# A nanobody against a Bacillota ferredoxin

Target, a ferredoxin from Bacillota: MGKVLLVNHLRCVGCGTCEVVCSLVHEGICSPVLSRIRIVRHEKKGYHIPITCASCEKAPCIEACPMEAIQKDKETGGVILHQDQCIGCKQCIQSCPFGHINFNFEKGTAFKCDLCQGDPQCVKFCWTQAISFTSLDAAIDAKRQTFADRIMKELKQET

Starting nanobody (VHH): QVQLVESGGGLVQAGGSLRLSCAASGYTSSIRNMGWFRQAPGKEREGVAAMLLREGTPLYADSVKGRFTISRDKGKNTVYLQMDSLKPEDTATYYCAAVTRPSPYYPPPHWGQGTQVTVSS

A model of the two together, with the target as the first chain:
Amino acid sequence: MGKVLLVNHLRCVGCGTCEVVCSLVHEGICSPVLSRIRIVRHEKKGYHIPITCASCEKAPCIEACPMEAIQKDKETGGVILHQDQCIGCKQCIQSCPFGHINFNFEKGTAFKCDLCQGDPQCVKFCWTQAISFTSLDAAIDAKRQTFADRIMKELKQET
Amino acid sequence: QVQLVESGGGLVQAGGSLRLSCAASGYTSSIRNMGWFRQAPGKEREGVAAMLLREGTPLYADSVKGRFTISRDKGKNTVYLQMDSLKPEDTATYYCAAVTRPSPYYPPPHWGQGTQVTVSS
Repeated sequence: MGKVLLVNHLRCVGCGTCEVVCSLVHEGICSPVLSRIRIVRHEKKGYHIPITCASCEKAPCIEACPMEAIQKDKETGGVILHQDQCIGCKQCIQSCPFGHINFNFEKGTAFKCDLCQGDPQCVKFCWTQAISFTSLDAAIDAKRQTFADRIMKELKQET
Repeated sequence: QVQLVESGGGLVQAGGSLRLSCAASGYTSSIRNMGWFRQAPGKEREGVAAMLLREGTPLYADSVKGRFTISRDKGKNTVYLQMDSLKPEDTATYYCAAVTRPSPYYPPPHWGQGTQVTVSS
């Protein structure tokens, strides 16, 4: 069906290129606070986690929106927020279990990842390939393989 | 085929009050929520308030919290917007909107014709 963003945080180096490119493409400025993908940084443990939309099948943000500003796109299967329908009530922000949805206080509206309408720029510019764009089935298989690789690496270090 | 009729707009001095109403007619049994939007000349339309009709829950934009109150008639598809402490920046055409059935795919909302609110200083 549609493709989803897949994050392998073990590859992320925290460079912030995805945040720059996302804000540039959507807002015309390089500003991480306006980026729809955000990196959570764990300085002492040495890893970084890109947080973005999980493309939920039964999206809590869709159910929470009082004016139906958030809907699935038929072409991509992505969950799209239409800012012209947004009243700024922040119900979608409270409902998202991943903390993905952001608020633009200047405009008074929420904003979120829209998969760049099927052409995600964050994927194109992630030089470590920590972010990919793939089918749900392939995403599930890739997560299993990443976990298995981590376990095998830990076992080799123990021996 | 839902029709929305707004009323109650007008000219008012700053600090004053107005009450807008929106009555829905036609195939109203499918209306799930109703809300208010506004558009000033040269600006994009912005949301003001919404009412979850089943639960009676009001929701507001930050710019109007504490000054505006959305309410409804029990058992009818009519919502009201009580606008207190009006400011010149509240001057706009106010539109009622209704959304019908939940859909994961984008259906356009039903819009009213709008009612003018003008706040003089």

The site centred on target Pro66, Met67 and Glu68, flanked by target residues 71–74 and 82–91. The binder's CDR1 and CDR2 met the central loop, while its CDR3 reached across to both flanks. From the framework, Phe37 lay against target Met67, Gln85 and Ile87, and Asp62 formed a salt bridge with target Lys90.

All structures and binding effects described here were predicted by computation, and none was measured in a laboratory. Numbering runs sequentially along each chain rather than by an antibody scheme. Mutations are always in the binder, and each variant was built on and compared with the working design, the best one up to that point.

## The central loop and the CDR3 contacts

Ala50Gln + Val99Ala + Arg101Leu + Ser103Ala changed two packing residues: Ala50 rested on target Pro66 and Met67, and Val99 on target Met67 and Glu68. The other two only grazed the site. The variant was expected to be a much weaker binder and was dropped. No reliable pose emerged, but glutamine may have been too long and polar for this hydrophobic patch, while alanine at 99 would cover less of it.

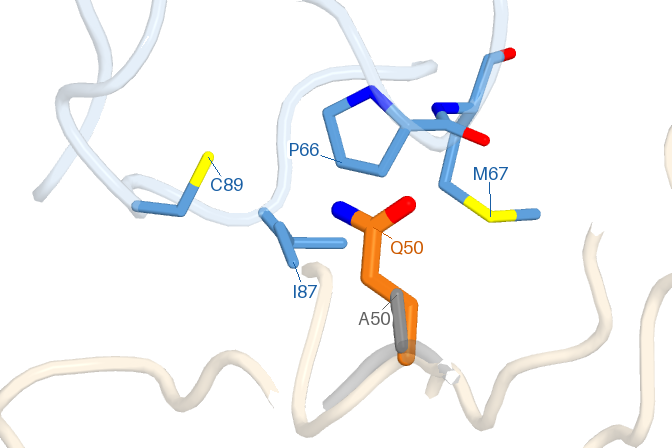
Ala50Gln beside target Pro66, Met67, Ile87 and Cys89, with the old side chain gray, the new one orange and target residues blue. These views use one predicted model apiece and draw its polar contacts as dashes; the text counts only contacts that most of the models share.

Arg32Asp + Ser103Gly + Tyr105Leu + Tyr106Trp came next. Arg32 had formed a salt bridge with target Glu68, Tyr105 had lain along target Lys72, Asp73 and Lys74, and Tyr106 had met target Gln71 and His82. Computed binding went down sharply, leaving the placement uncertain. Charge repulsion from target Glu68 and loss of the flat ring at binder position 105 were both plausible causes.

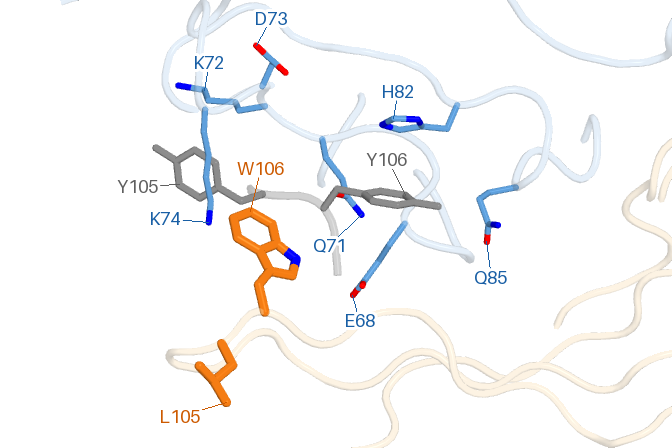
Tyr106Trp and Tyr105Leu near target Gln71, Lys72, Asp73, Lys74 and His82.

In Met34Leu + Ser103Met + Tyr106Asn + Pro107Ser, only Tyr106 had made substantial contacts, with target Gln71 and His82. The set was predicted to be deleterious and was not kept. Met103 gained packing against target Glu68. Asn106 retained a hydrogen bond from its backbone to target Gln71 but lacked the ring's packing, and binder Pro104 lost its backbone hydrogen bond with target Lys72. These losses probably outweighed the gain.

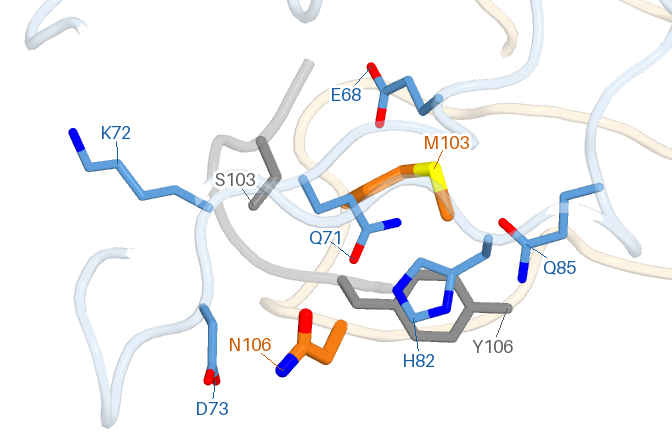
Tyr106Asn and Ser103Met with target Glu68, Gln71, Lys72 and His82.

Gly35Met + Tyr105Leu replaced a glycine at the edge of target Met67 and the tyrosine along target residues 72–74. The modelled interaction got much weaker, with no dependable pose. Methionine may not have fitted where there had been no side chain, and leucine offered less surface than tyrosine.

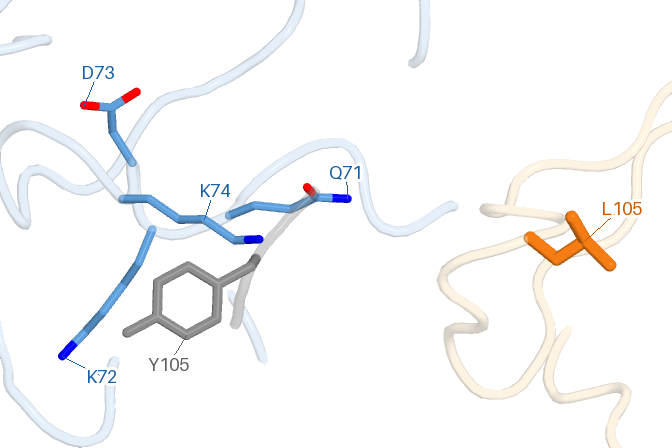
Tyr105Leu against target Gln71, Lys72, Asp73 and Lys74.

Gly35Asp + Tyr106Phe + Pro109Ser altered the same glycine, the tyrosine on target Gln71 and His82, and a proline resting on target Gln85. Together they were expected to reduce affinity greatly. The complex could not be modelled with confidence, though burying a charge beside target Met67 would probably be costly.

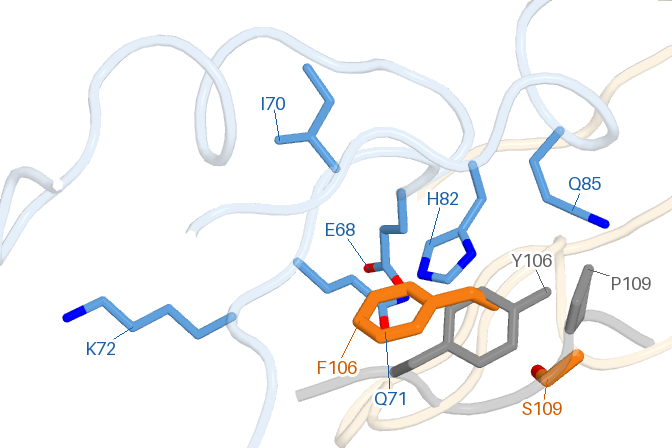
Tyr106Phe and Pro109Ser near target Gln71, His82 and Gln85.

## Around target Pro66 and Met67

Ala97Leu + Ser103Leu enlarged two lightly engaged residues, the first near target Met67 and the second near target Ile62, Glu68 and Gln71. The pair was predicted to be strongly deleterious and gave no trustworthy pose. The faint original contacts did not explain this, although crowding at 97 was possible.

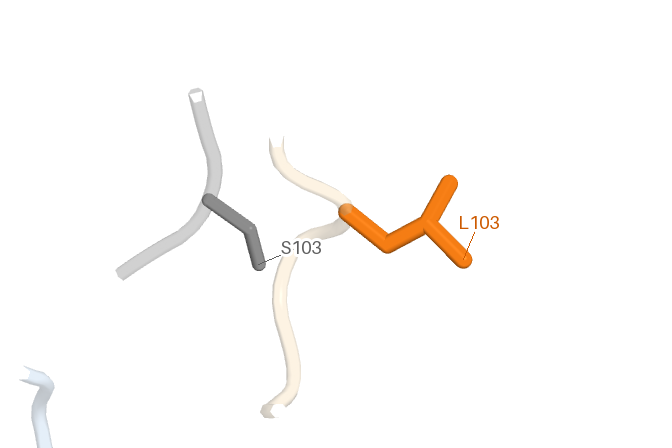
Ser103Leu, with no target residue close enough to be drawn.

Arg32Asn + Asn33Trp + Gly35Ile reworked CDR1, where Arg32 had paired with target Glu68, Asn33 had hydrogen-bonded to the backbone of target Pro66, and Gly35 had bordered target Met67. Computed binding fell steeply, and no clear arrangement remained. Two bulky side chains in place of small ones may have kept the binder off the loop.

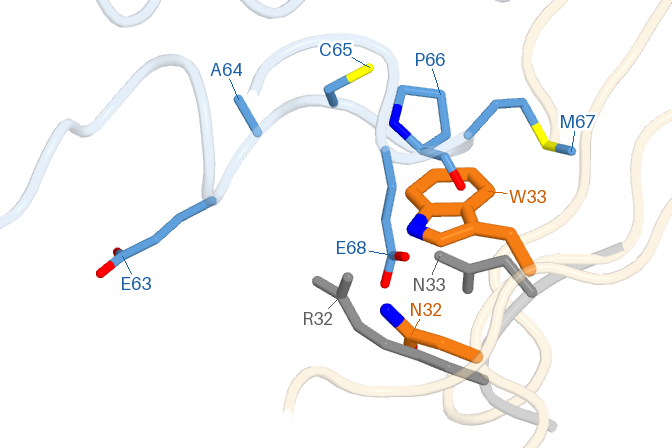
Asn33Trp and Arg32Asn beside target Pro66, Met67 and Glu68.

Ala50Asp + Pro104Gly changed the alanine on target Pro66 and Met67 and the proline whose backbone bonded to that of target Lys72. A far weaker binder was expected, and its position was unresolved. Aspartate would be poorly solvated against a nonpolar patch, and glycine may have loosened CDR3.

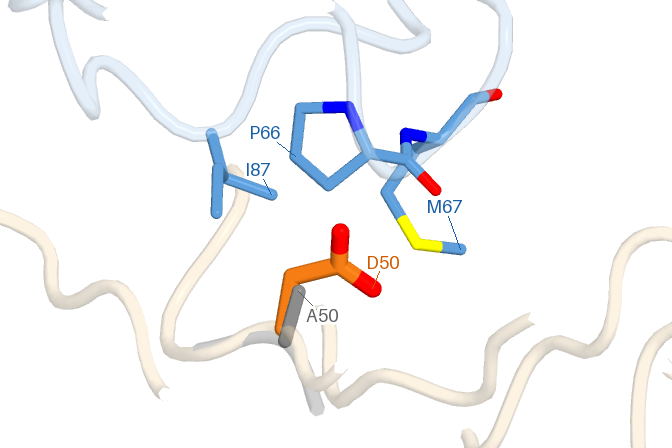
Ala50Asp facing target Pro66, Met67 and Ile87.

In Met34Lys + Leu59Thr + Arg101His, the main contact residue was Leu59, which had covered target Pro66, Cys89 and Gln91. The modelled interaction became much weaker, without a convincing pose, so the starting sequence remained the working design. Threonine may have been too short to replace leucine. Position 34 also usually points into a nanobody's core, where lysine would fit badly.

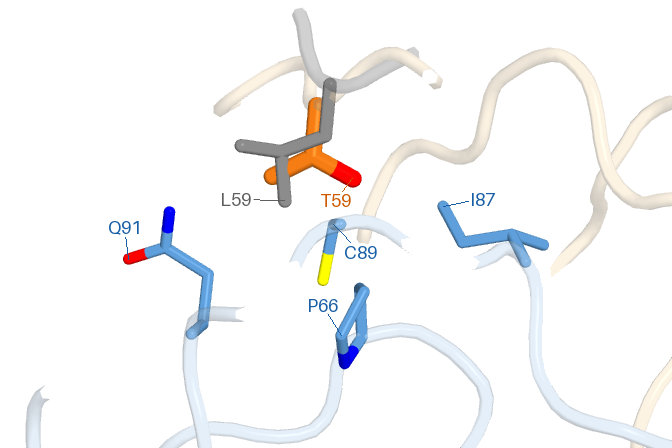
Leu59Thr with target Pro66, Ile87, Cys89 and Gln91.

Val99Pro + Pro107Tyr replaced the valine on target Met67 and Glu68 and a proline that had brushed target Glu68 and Gln71. The pair was predicted to be beneficial and became the working design. Pro99 kept the valine's contacts, and the backbone of Tyr107 hydrogen-bonded to target Gln71. Elsewhere in the binder, Asn33 settled against target Pro66 and Arg45 gained a salt bridge with target Asp84, while Arg32 lost its bridge to target Glu68. Relocating a rigid proline may have shaped CDR3 more suitably, but neither mutation was tested alone.

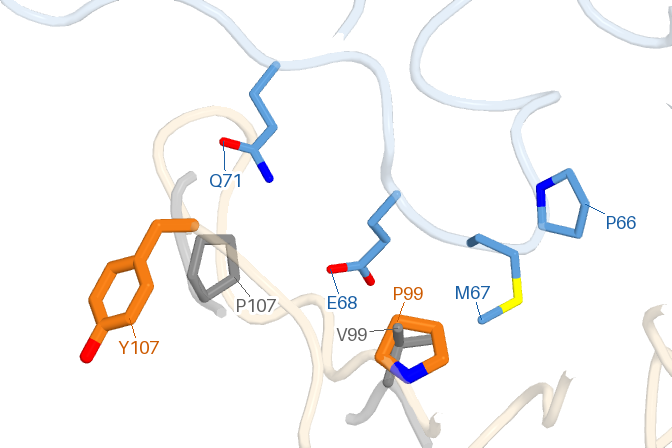
Val99Pro and Pro107Tyr near target Pro66, Met67, Glu68 and Gln71.

Asn33His + Arg101Tyr changed the asparagine that now both bonded to and leaned on target Pro66, along with an arginine skimming target Glu68. This was expected to reduce affinity substantially, and no firm pose was found. As with tryptophan earlier, a ring at 33 may have failed to reproduce the small amide's hydrogen bond.

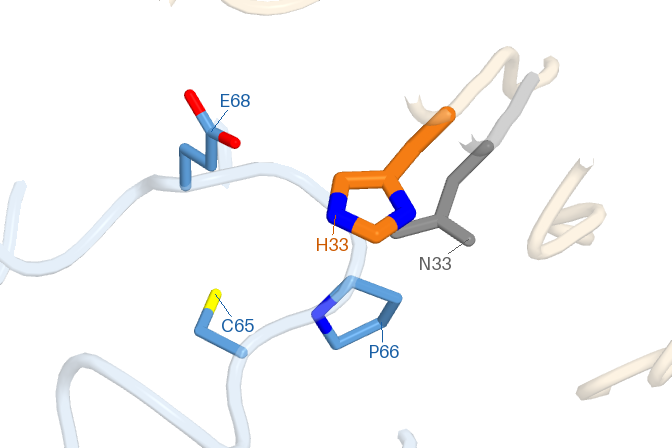
Asn33His beside target Cys65, Pro66 and Glu68.

Gly35Ala + Pro99Met altered the glycine next to target Met67 and the proline on target Met67 and Glu68. Computed binding went down markedly, and the binder could not be placed reliably. Even a methyl group may have been too much at 35, or flexible methionine may have undone the loop shape set by proline.

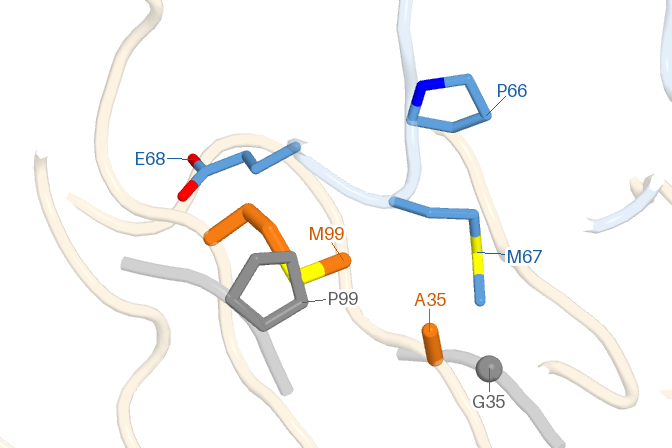
Pro99Met and Gly35Ala around target Pro66, Met67 and Glu68.

Ala50Val + Leu52Ile + Thr100Lys involved the alanine on target Pro66 and Met67, a leucine on target Pro66 and a threonine with no consistent contact. Expected to enhance affinity, all three mutations were carried forward. Val50 extended its packing to target Ile87, Ile52 drew back from target Pro66, and Lys100 just reached target Glu68. Binder Pro102 gained contact with target Glu68, while the Arg45 salt bridge and the contact of Tyr105 with target Lys72 disappeared. Valine plausibly filled a small hydrophobic space that had not suited glutamine or aspartate, although its contribution was not isolated.

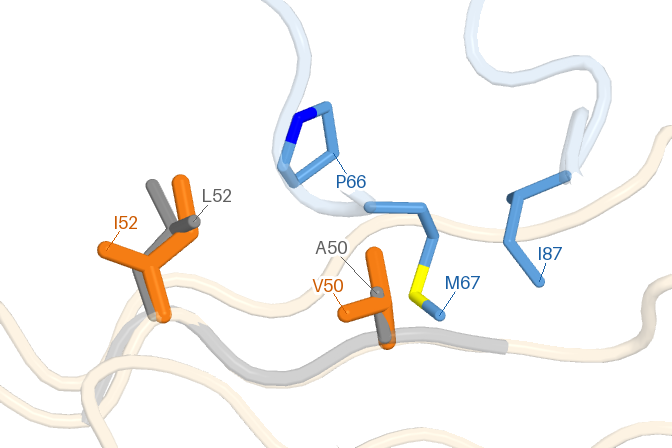
Ala50Val and Leu52Ile against target Pro66, Met67 and Ile87.

## CDR3 and its neighbours, from target Met67 to Gln85

Tyr105Phe + Tyr106Phe + Pro109Glu removed two hydroxyls and added a charge. At this stage Tyr105 rested on target Lys74 and Pro109 on target Gln85, while Tyr106 lay against target Gln71, His82 and Gln85, hydrogen-bonding to the last. The variant was predicted to be highly deleterious and was discarded. Its pose was uncertain, but glutamate may have suited the packing role at 109 poorly, and the hydroxyl at 105 may have mattered.

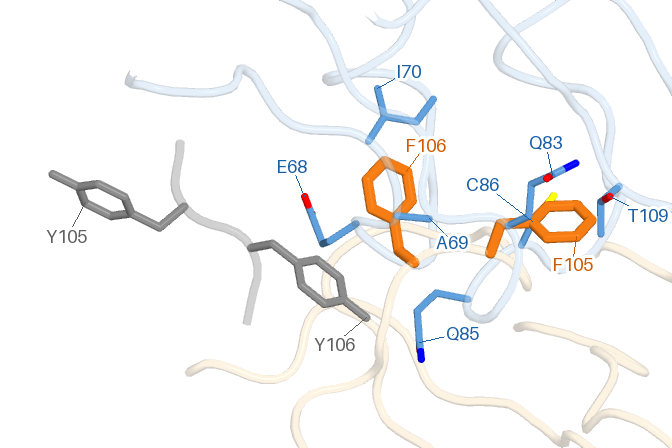
Tyr106Phe and Tyr105Phe with target Glu68, Ile70, Gln83 and Gln85.

Lys100Thr + Tyr106Arg + Pro108Lys + Pro109Leu reverted the lysine near target Glu68 and replaced the tyrosine on target Gln71, His82 and Gln85. Of the prolines, only Pro109 had a steady contact, with target Gln85. The modelled interaction got stronger, making this the working design. Leu109 still rested on target Gln85, and the other three new residues made no lasting contact. Binder Tyr105 regained target Lys72 and Asp73, and Arg101 took over from Pro102 against target Glu68. Tyr106 was thus dispensable in this setting, perhaps because removing two prolines let the loop reseat.

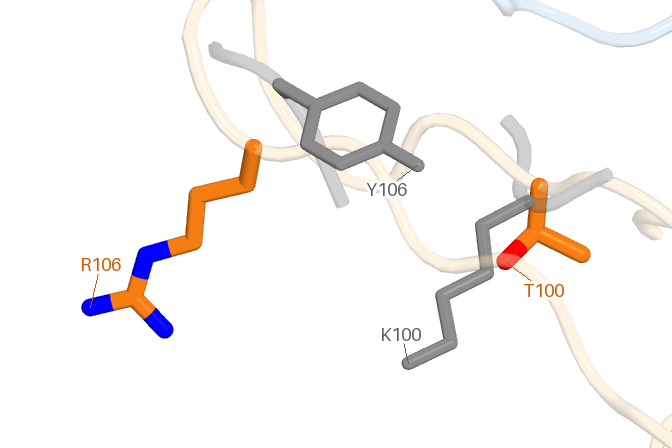
Tyr106Arg and Lys100Thr, with no target residue near enough to be drawn.

Gly35Arg + Val50Tyr + Ala97Val + Tyr107Arg enlarged two residues bordering target Met67 and the valine on target Pro66, Met67 and Ile87. Tyr107 had by then lain against target Gln71 and hydrogen-bonded to the backbone of target Lys72. Computed binding dropped a long way, no credible pose remained, and the variant was set aside. The extra bulk probably overfilled the space around target Met67, and losing Tyr107 may have added to the cost.

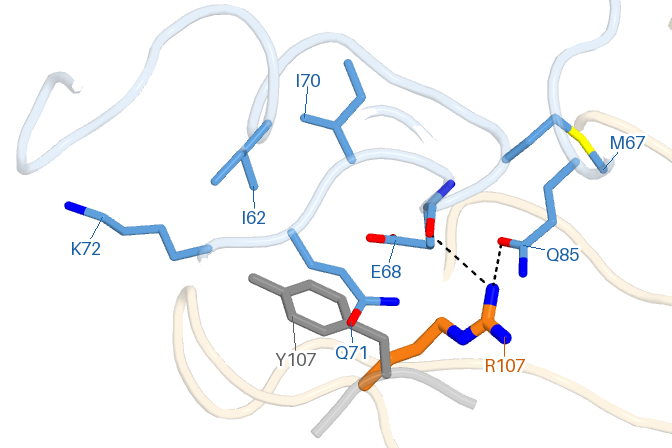
Tyr107Arg near target Glu68, Ile70, Gln71 and Lys72.

## The whole interface

The best design carried Ala50Val + Leu52Ile + Val99Pro + Tyr106Arg + Pro107Tyr + Pro108Lys + Pro109Leu and was expected to be a much stronger binder than the starting nanobody.

Final sequence: QVQLVESGGGLVQAGGSLRLSCAASGYTSSIRNMGWFRQAPGKEREGVAVMILREGTPLYADSVKGRFTISRDKGKNTVYLQMDSLKPEDTATYYCAAPTRPSPYRYKLHWGQGTQVTVSS

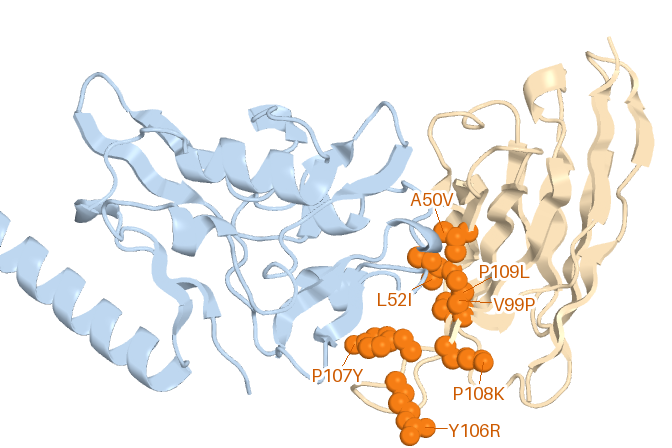
The final complex, with the target pale blue, the binder pale orange and side chains that differ from the start as orange spheres.

The predictions favored a close-fitting hydrophobic surface over target Pro66, Met67 and Ile87, supplied by aromatic Phe37 and nonpolar Val50, Leu59 and Pro99 of the binder. Around it they favored hydrogen bonds to the target backbone from Asn33 and Tyr107, a tyrosine at 105 along target residues 72–74, and a nonpolar residue at 109 against target Gln85. Binder Arg101 lay on target Glu68, and Asp62 paired with target Lys90, although neither Asp62 nor Phe37 was varied. The salt bridges from binder Arg32 and Arg45 were lost in variants that were still predicted to improve.

The predictions disfavored any side chain at binder position 35, larger residues at 97, rings at 33, polar or bulky residues at 50, and replacement of Tyr105. Because every variant combined mutations, these preferences remain inferences. Taken together, they pointed to filling the space around target Met67 modestly while letting CDR3 lie along the neighbouring strand.